Changing an antibody against a Nocardioides immunity protein

The starting design is an antibody Fv that sits against helices and loops of its target, a contact-dependent growth inhibition system immunity protein from Nocardioides. All structures and binding outcomes here are computed, not measured.

Target sequence: MNKTPALWNLVGIYFNQDWPEDYGSEEASINAFLEDFARERVELQNELKWILDHFHDEDELAAYLDAQGSEYLPPKELGGYRGWLIRILEQVRSAPA

Starting design: VH: EVQLVQSGAEVKKPGESLRISCKGSGYSFRFFTIEWVRQMPGKGLEWMGDILPSNSDTNYSPSFQGHVTISADKSISTAYLQWSSLKASDTAMYYCARRLGSGYATFQYWGQGTLVTVSS VL: DIVMTQTPLSLPVTPGEPASISCKSSQSLYYSDENDNALTWYLQKPGQSPQLLIYWASDRASGVPDRFSGSGSGTDFTLKISRVEAEDVGVYYCQNNLVYPLTFGQGTKLEIK

A model of the two together, with the target as the first chain:
Amino acid sequence: MNKTPALWNLVGIYFNQDWPEDYGSEEASINAFLEDFARERVELQNELKWILDHFHDEDELAAYLDAQGSEYLPPKELGGYRGWLIRILEQVRSAPA
Amino acid sequence: EVQLVQSGAEVKKPGESLRISCKGSGYSFRFFTIEWVRQMPGKGLEWMGDILPSNSDTNYSPSFQGHVTISADKSISTAYLQWSSLKASDTAMYYCARRLGSGYATFQYWGQGTLVTVSS
Amino acid sequence: DIVMTQTPLSLPVTPGEPASISCKSSQSLYYSDENDNALTWYLQKPGQSPQLLIYWASDRASGVPDRFSGSGSGTDFTLKISRVEAEDVGVYYCQNNLVYPLTFGQGTKLEIK
Repeated sequence: MNKTPALWNLVGIYFNQDWPEDYGSEEASINAFLEDFARERVELQNELKWILDHFHDEDELAAYLDAQGSEYLPPKELGGYRGWLIRILEQVRSAPA
Repeated sequence: EVQLVQSGAEVKKPGESLRISCKGSGYSFRFFTIEWVRQMPGKGLEWMGDILPSNSDTNYSPSFQGHVTISADKSISTAYLQWSSLKASDTAMYYCARRLGSGYATFQYWGQGTLVTVSS
Repeated sequence: DIVMTQTPLSLPVTPGEPASISCKSSQSLYYSDENDNALTWYLQKPGQSPQLLIYWASDRASGVPDRFSGSGSGTDFTLKISRVEAEDVGVYYCQNNLVYPLTFGQGTKLEIK
């Protein structure tokens, strides 16, 4: 059973191999997800918190996100995968309901 | 921004074939179901069928099963509605629409429509 | 097939007044996995494509003014416009989103008197 189905929708659809052409930025991909999957907003927040609590190094996070279908390699200078997940959580929390 | 752009108006005769198109942009086309909706002149909306481009899973309204073919070419982000032999009763406006991701079978984005006129 | 029945079919209103449209389904639209009703409302303005107004019976789509509200459950649903404006003219459709085929109501034509 997938522990993070909302995250699976986010990264598999909005951060797949075509995501730079389709969306172009982290912010745009996340906004598109919030528009298309509005009812999954709270679930995504809970999933992100669970991941951040349970995975502690970049290799673990990379393996988990790859298994969810992500094709995005977050820049190390911006905090890598952990930094990316934190940015997602911040954007989702601050977006209008 | 999500856009669905449909092919232009068609004037055809009964018995002719026709394929009209719906090109999606601004989103990952293959992951969202494309719906087809008919509107006969002066009438309401009728659901015709849909397709999920990623695997070509296709569903038809019983009223249209065997009368039209729905297909997609995900490499060019395009869905198609096709007749092998048009009838005068096929004269209508045809819309494509894309589902909302979180809503069950809700049509959030609509093409501009393709007017098909079939007359002797 | 689920039959969707709208009333009234024609609705002349005075600007600034409320409007109410009924949609009844021949079967319940309750979806237990979501604990909600799979019912959508669209507006088709003159000469335009349909546009989404309300989904899951009561959720407003992005950009839809709050004068539009949806309610109801099971087989009985209502769309309300608290104060009708000139831009609200057009044909309103309800739709079954629970089971194939995804049938529409007949439409309700809203006109300004």

Numbering runs sequentially along each chain. Antibody residues are marked heavy or light, and all others belong to the target.

In the first heavy loop, heavy Ser28 hydrogen-bonds to Ile13, Asn16, Asp22 and Tyr23, heavy Arg30 pairs with Asp18, and heavy Phe31 and Phe32 rest on Ile13. The third heavy loop gathers around target Asp36, which forms a salt bridge with heavy Arg98. Light Glu34, Asp36, Trp56 and Asp59 surround target Arg39. This design is the first running best.

1. Suppose someone changes heavy tyrosine 27 to arginine, heavy phenylalanine 32 to tyrosine and heavy tyrosine 109 to glutamate. Is that an upgrade for binding? Result: No, a large predicted downgrade. The candidate cannot be placed reliably, so its contacts are unknown. A hydroxyl may suit the packing against Ile13 poorly, and glutamate may be repelled by target Glu35 and Asp36.

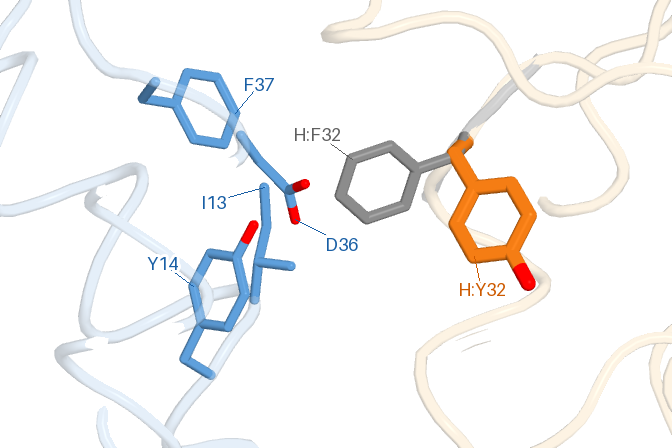
Heavy phenylalanine 32 (gray) to tyrosine (orange), overlaid on the earlier pose, with target Ile13 and Asp36 (blue). The close-ups each come from a single predicted structure, whose polar contacts are dashed; the text follows the consensus of the predictions, so the two can differ.

2. What happens to binding if we change heavy serine 28 to phenylalanine, heavy glycine 101 to valine and heavy glutamine 108 to tyrosine? Result: Predicted binding gets much weaker. No dependable structure emerges. Phenylalanine cannot make the serine's side-chain hydrogen bonds, which is one possible cause.

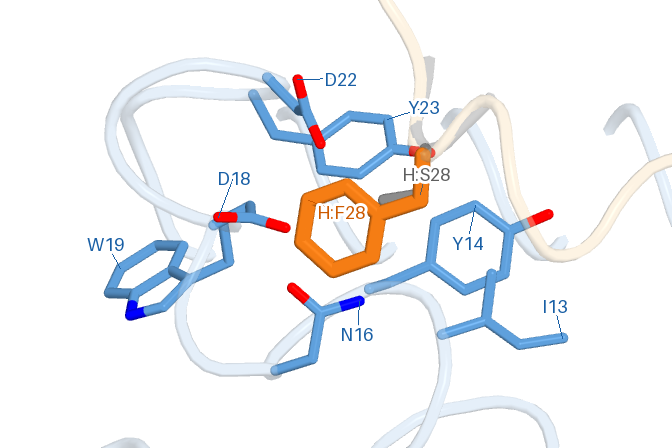
Heavy serine 28 to phenylalanine, overlaid on the earlier pose, with target Asn16, Asp22 and Tyr23.

3. If we change heavy glycine 101 to proline, heavy serine 102 to lysine and heavy tyrosine 104 to proline, does binding get stronger? Result: Yes, it is predicted to get much stronger. Backbone hydrogen bonds to target Asp36 give way to heavy Pro101 packing against that residue and Phe37. Heavy Lys102 lies against Phe37 and Glu40 and forms a salt bridge with the latter, while heavy Pro104 makes no lasting contact. Proline may also stiffen the loop. All three changes carry forward.

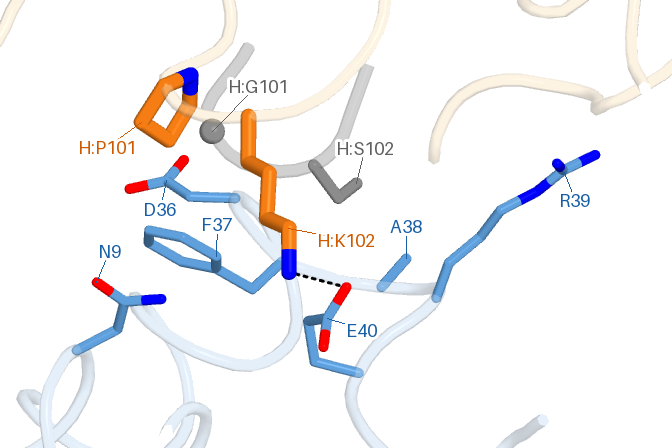
Heavy serine 102 to lysine and glycine 101 to proline, with target Asp36, Phe37 and Glu40.

4. What's the likely effect of changing heavy arginine 30 to histidine and heavy lysine 102 to asparagine? Result: Likely a loss in binding. The salt bridge to Asp18 disappears, and the one to Glu40 becomes a hydrogen bond. These acidic sites seem to prefer positive partners.

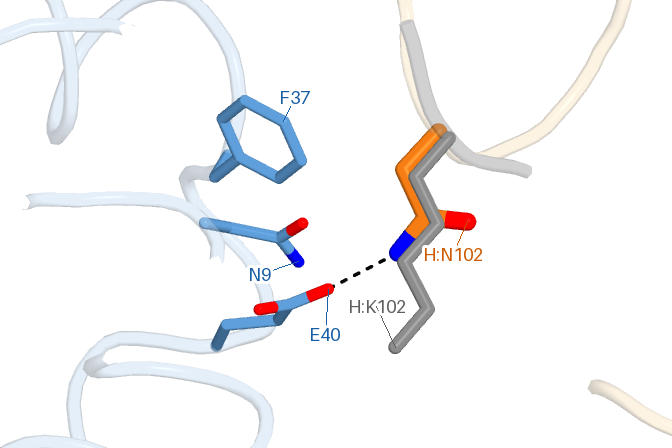
Heavy lysine 102 to asparagine, with target Phe37 and Glu40.

5. Suppose someone changes heavy serine 54 to glycine, light asparagine 97 to threonine and light leucine 98 to tyrosine. Is that an upgrade? Result: Yes, a predicted upgrade. None of these positions steadily touches the target before or after, so contacts do not explain it. All three changes join the running best.

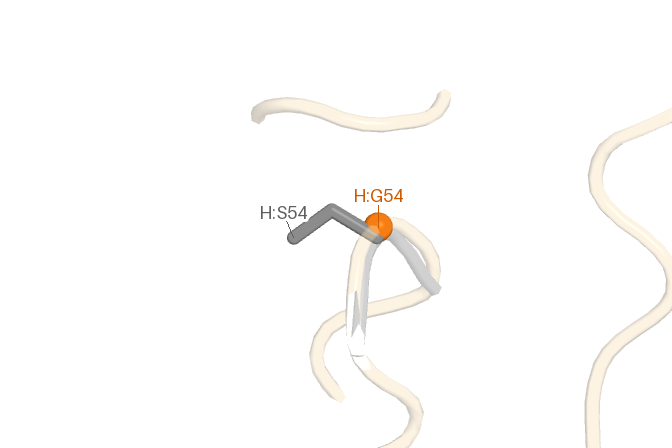
Heavy serine 54 to glycine, with no target residue near enough to draw.

6. What happens if we change heavy leucine 100 to serine, heavy proline 101 to glycine and light aspartate 36 to glycine? Result: Modelled binding gets far weaker. Heavy Gly101 regains its backbone hydrogen bond but gives up the proline's packing, and light Gly36 cannot form a salt bridge with Arg39. Heavy position 100 only grazes the target either way.

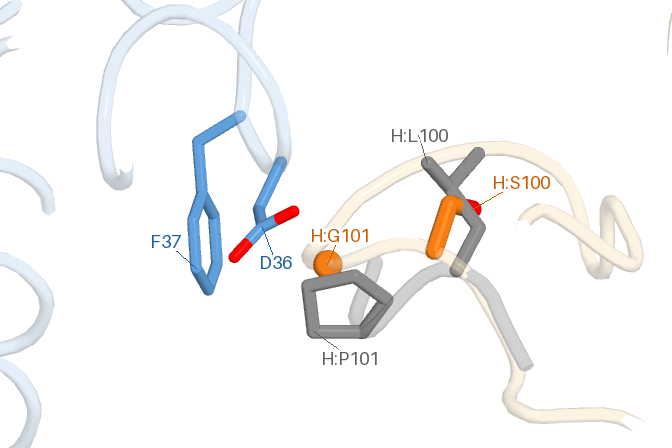
Heavy proline 101 to glycine and leucine 100 to serine, with target Asp36 and Phe37.

7. If we change heavy phenylalanine 32 to valine and heavy tyrosine 109 to phenylalanine, does binding get stronger? Result: No, it is predicted to weaken sharply. In the running best, heavy Phe32 rests on target Ile13 and Asp36, while heavy Tyr109 is peripheral. Valine may be too short to fill the ring's place, though the candidate's placement is uncertain.

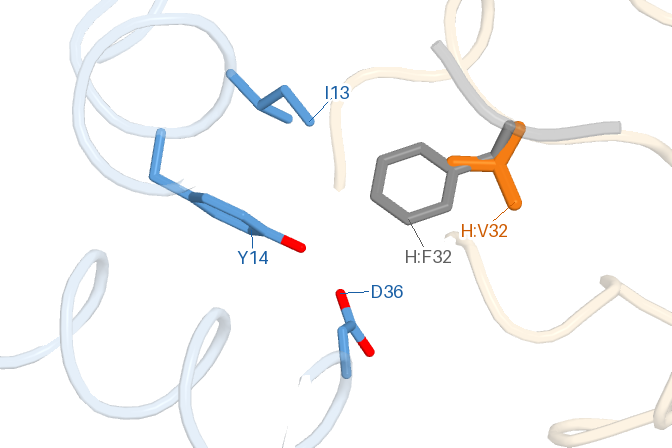
Heavy phenylalanine 32 to valine, with target Ile13, Tyr14 and Asp36.

8. What's the likely effect of changing heavy glycine 26 to asparagine, heavy proline 101 to phenylalanine and light tyrosine 55 to asparagine? Result: Likely a large loss. Heavy Phe101 reaches Ile13 and Phe37, but heavy Lys102 loses its packing, perhaps displaced by the larger ring. Heavy Ser28 trades its bond to Asp22 for one to Tyr23, and light position 55 no longer brushes Ala38.

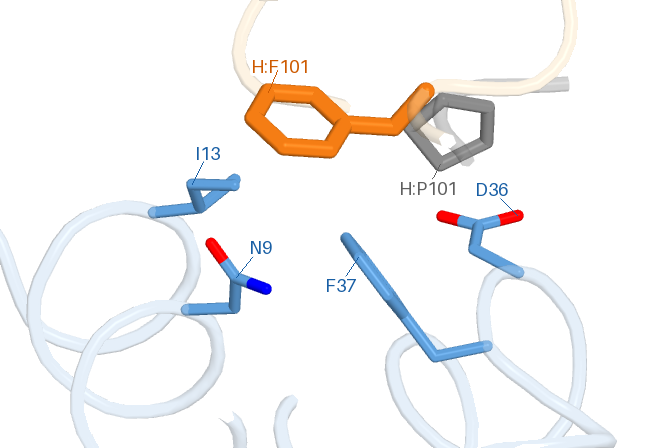
Heavy proline 101 to phenylalanine, with target Ile13 and Phe37.

9. Suppose someone changes heavy serine 28 to arginine, heavy proline 101 to tyrosine and heavy lysine 102 to methionine. Is that an upgrade? Result: No, a steep predicted downgrade. The modelled complex is too uncertain to read. Two compact residues become bulky, possibly crowding the interface, and methionine has no charge to offer Glu40.

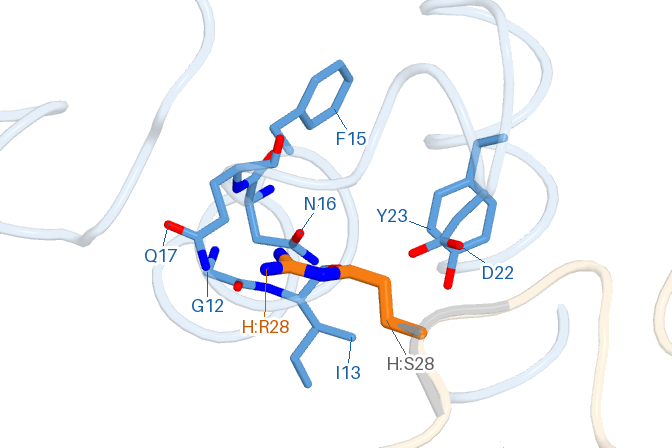
Heavy serine 28 to arginine, overlaid on the earlier pose, with target Asn16, Asp22 and Tyr23.

10. What happens if we change heavy serine 28 to threonine, heavy arginine 30 to serine and heavy proline 101 to alanine? Result: Computed binding gets much weaker. No trustworthy arrangement is found. Threonine keeps a hydroxyl but adds a branch, Asp18 loses its positive partner, and alanine offers Phe37 less surface. Any of these could matter.

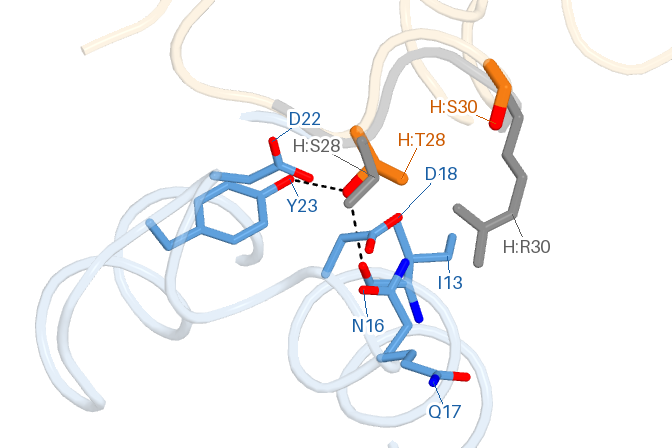
Heavy serine 28 to threonine and arginine 30 to serine, with target Asn16, Asp18 and Asp22.

11. If we change heavy lysine 102 to histidine, heavy tyrosine 109 to histidine and light aspartate 36 to glutamate, does binding get stronger? Result: No, it is expected to weaken greatly. Light Glu36 preserves the salt bridge with Arg39, but heavy His102, probably uncharged, offers Glu40 only a hydrogen bond. Light Ser62 also loses its bond to Glu35.

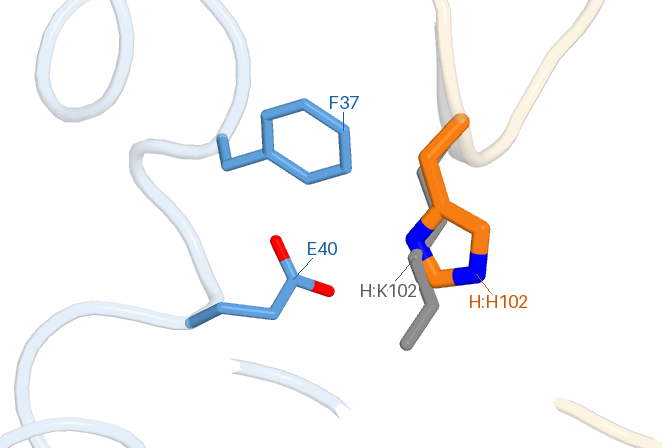
Heavy lysine 102 to histidine, with target Phe37 and Glu40.

12. What's the likely effect of changing heavy lysine 102 to serine, heavy glutamine 108 to tyrosine and light aspartate 59 to asparagine? Result: Likely a loss. Heavy Tyr108 leans on and hydrogen-bonds to Glu35, replacing the glutamine's bond to target Asp36. That and some new packing elsewhere apparently fail to offset the salt bridges lost to Glu40 and Arg39.

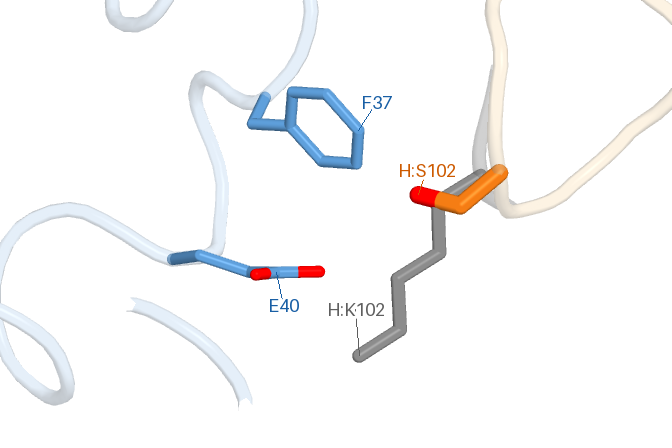
Heavy lysine 102 to serine, with target Phe37 and Glu40.

13. Suppose someone changes heavy glycine 26 to tryptophan, heavy phenylalanine 31 to histidine and heavy proline 101 to aspartate. Is that an upgrade? Result: No, a major predicted downgrade. Heavy Trp26 only skims the target and heavy His31 still meets Ile13, but heavy Ser28 loses its bonds to Ile13 and Asp22. Heavy Asp101 keeps contact with Phe37 but not target Asp36, perhaps because like charges repel.

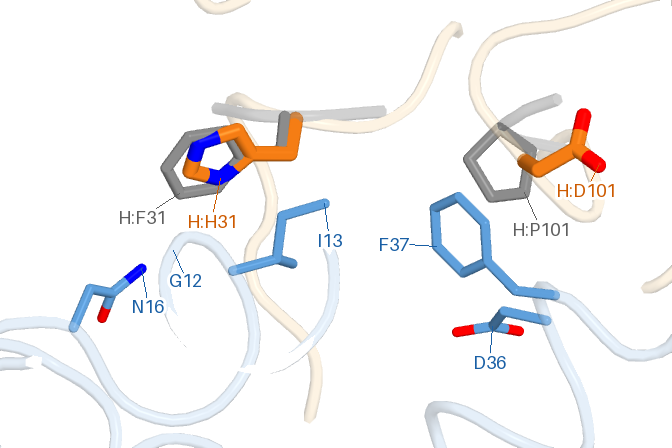
Heavy phenylalanine 31 to histidine and proline 101 to aspartate, with target Ile13, Asp36 and Phe37.

14. What happens if we change light aspartate 36 to proline and light aspartate 59 to serine? Result: Predicted binding gets weaker. Both positions lose their salt bridges to Arg39. Light Ser59 and light Asn35 hydrogen-bond to it instead, but neutral partners seem a poorer match for its charge.

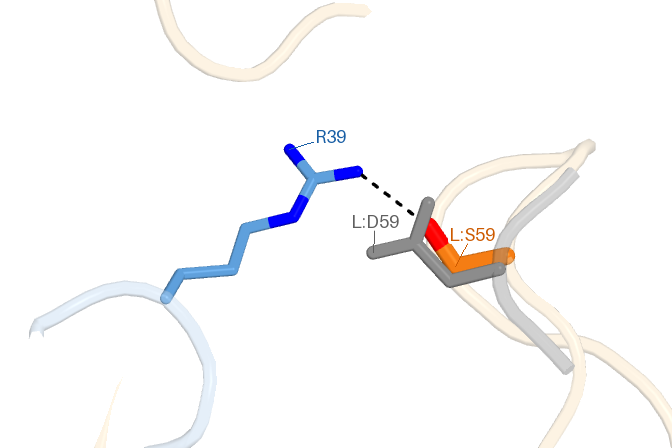
Light aspartate 59 to serine, with target Arg39.

15. If we change heavy glutamine 108 to tyrosine, light serine 58 to aspartate and light aspartate 59 to asparagine, does binding get stronger? Result: No, modelled binding falls steeply. A negative charge moves from a partner of Arg39 to a position that had no steady contact. That may contribute, but without a reliable structure the cause stays open.

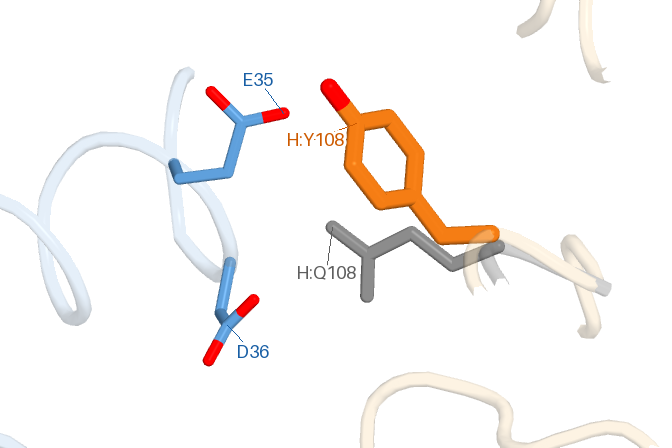
Heavy glutamine 108 to tyrosine, overlaid on the earlier pose, with target Glu35 and Asp36.

16. What's the likely effect of changing heavy glutamine 108 to lysine and light tyrosine 31 to aspartate? Result: Likely a gain in binding. In place of a hydrogen bond to target Asp36, heavy Lys108 lies along Glu35, bonds to its backbone and pairs with its charge. This plausibly explains the gain, although light Asp31, without steady contact, could help indirectly. Both changes carry forward.

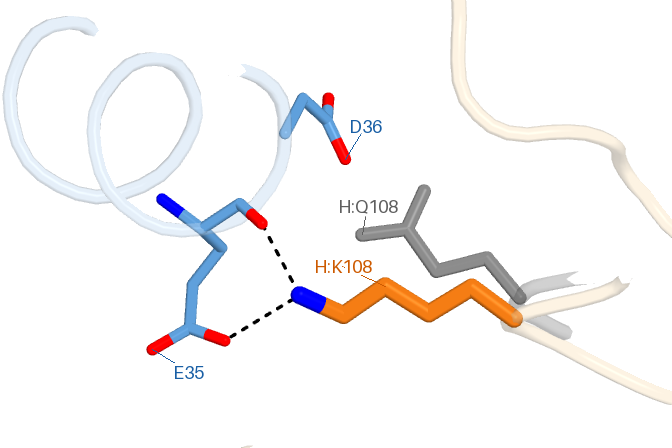
Heavy glutamine 108 to lysine, with target Glu35 and Asp36.

17. Suppose someone changes heavy tyrosine 27 to proline, heavy phenylalanine 31 to tryptophan and heavy arginine 98 to asparagine. Is that an upgrade? Result: No, a large computed downgrade. The new contacts cannot be established. Possible causes are removing the aromatic ring against Tyr23, crowding Ile13 and Asn16, and losing the charge that pairs heavy Arg98 with target Asp36.

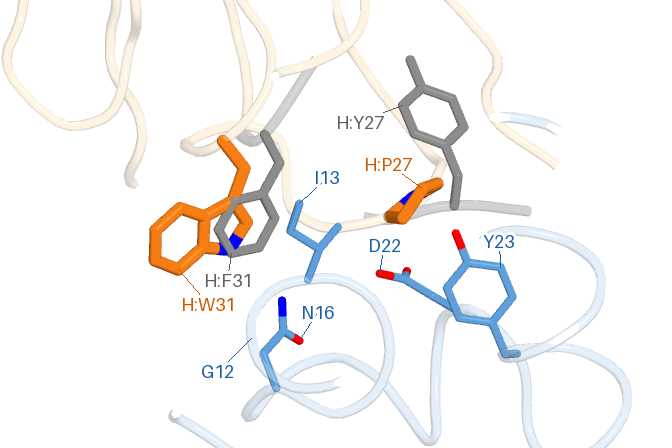
Heavy phenylalanine 31 to tryptophan and tyrosine 27 to proline, with target Ile13, Asn16 and Tyr23.

18. What happens if we change heavy glycine 26 to threonine, heavy proline 101 to tryptophan and light tyrosine 55 to serine? Result: Predicted binding gets far weaker. The candidate finds no convincing fit. Tryptophan may be too large for the proline's place against target Asp36 and Phe37, though the other changes, both at the interface's edge, may also matter.

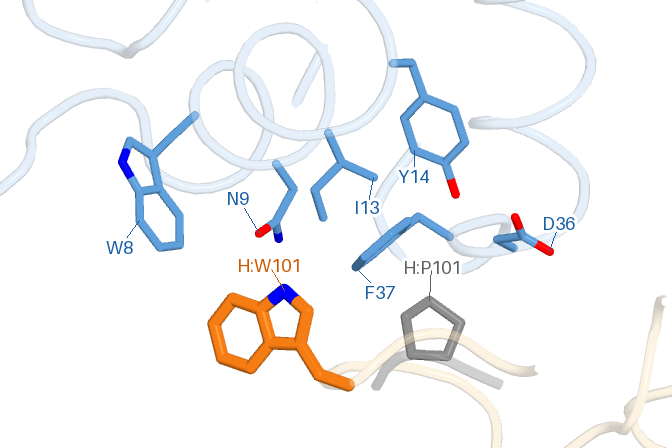
Heavy proline 101 to tryptophan, with target Ile13, Asp36 and Phe37.

The overall best is candidate 16, which includes the changes from candidates 3 and 5. Its interface is modelled with confidence, and it is predicted to bind far better than the starting design.

Final design: VH: EVQLVQSGAEVKKPGESLRISCKGSGYSFRFFTIEWVRQMPGKGLEWMGDILPGNSDTNYSPSFQGHVTISADKSISTAYLQWSSLKASDTAMYYCARRLPKGPATFKYWGQGTLVTVSS VL: DIVMTQTPLSLPVTPGEPASISCKSSQSLYDSDENDNALTWYLQKPGQSPQLLIYWASDRASGVPDRFSGSGSGTDFTLKISRVEAEDVGVYYCQNTYVYPLTFGQGTKLEIK

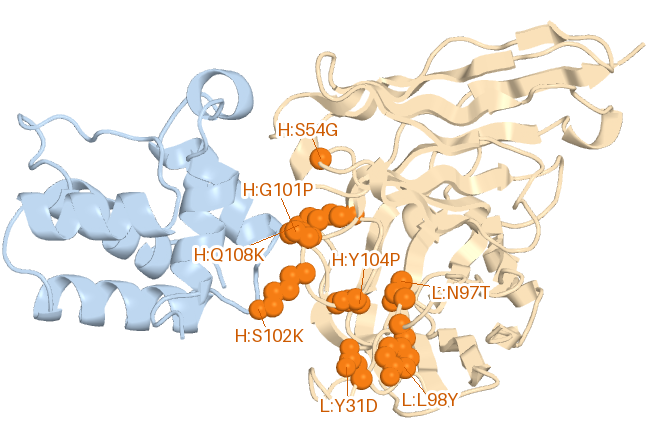
The final complex, with the target pale blue, the antibody pale orange and side chains that differ from the start as orange spheres.

The predictions favor matching this target's charges. Its acidic Asp18, Asp36, Glu40 and Glu35 take long, positive side chains at heavy positions 30, 98, 102 and 108, respectively. Target Arg39 takes acidic partners at light 36 and 59, with light Trp56 alongside.

They also favor a small hydrogen-bonding serine at heavy 28, a compact proline at heavy 101 against Phe37, and aromatic rings at heavy 27, 31 and 32 over Tyr23 and Ile13. They argue against neutralizing the salt bridges or adding bulk at heavy 28 and 101. Because every candidate combines changes, each preference at a single position remains an inference.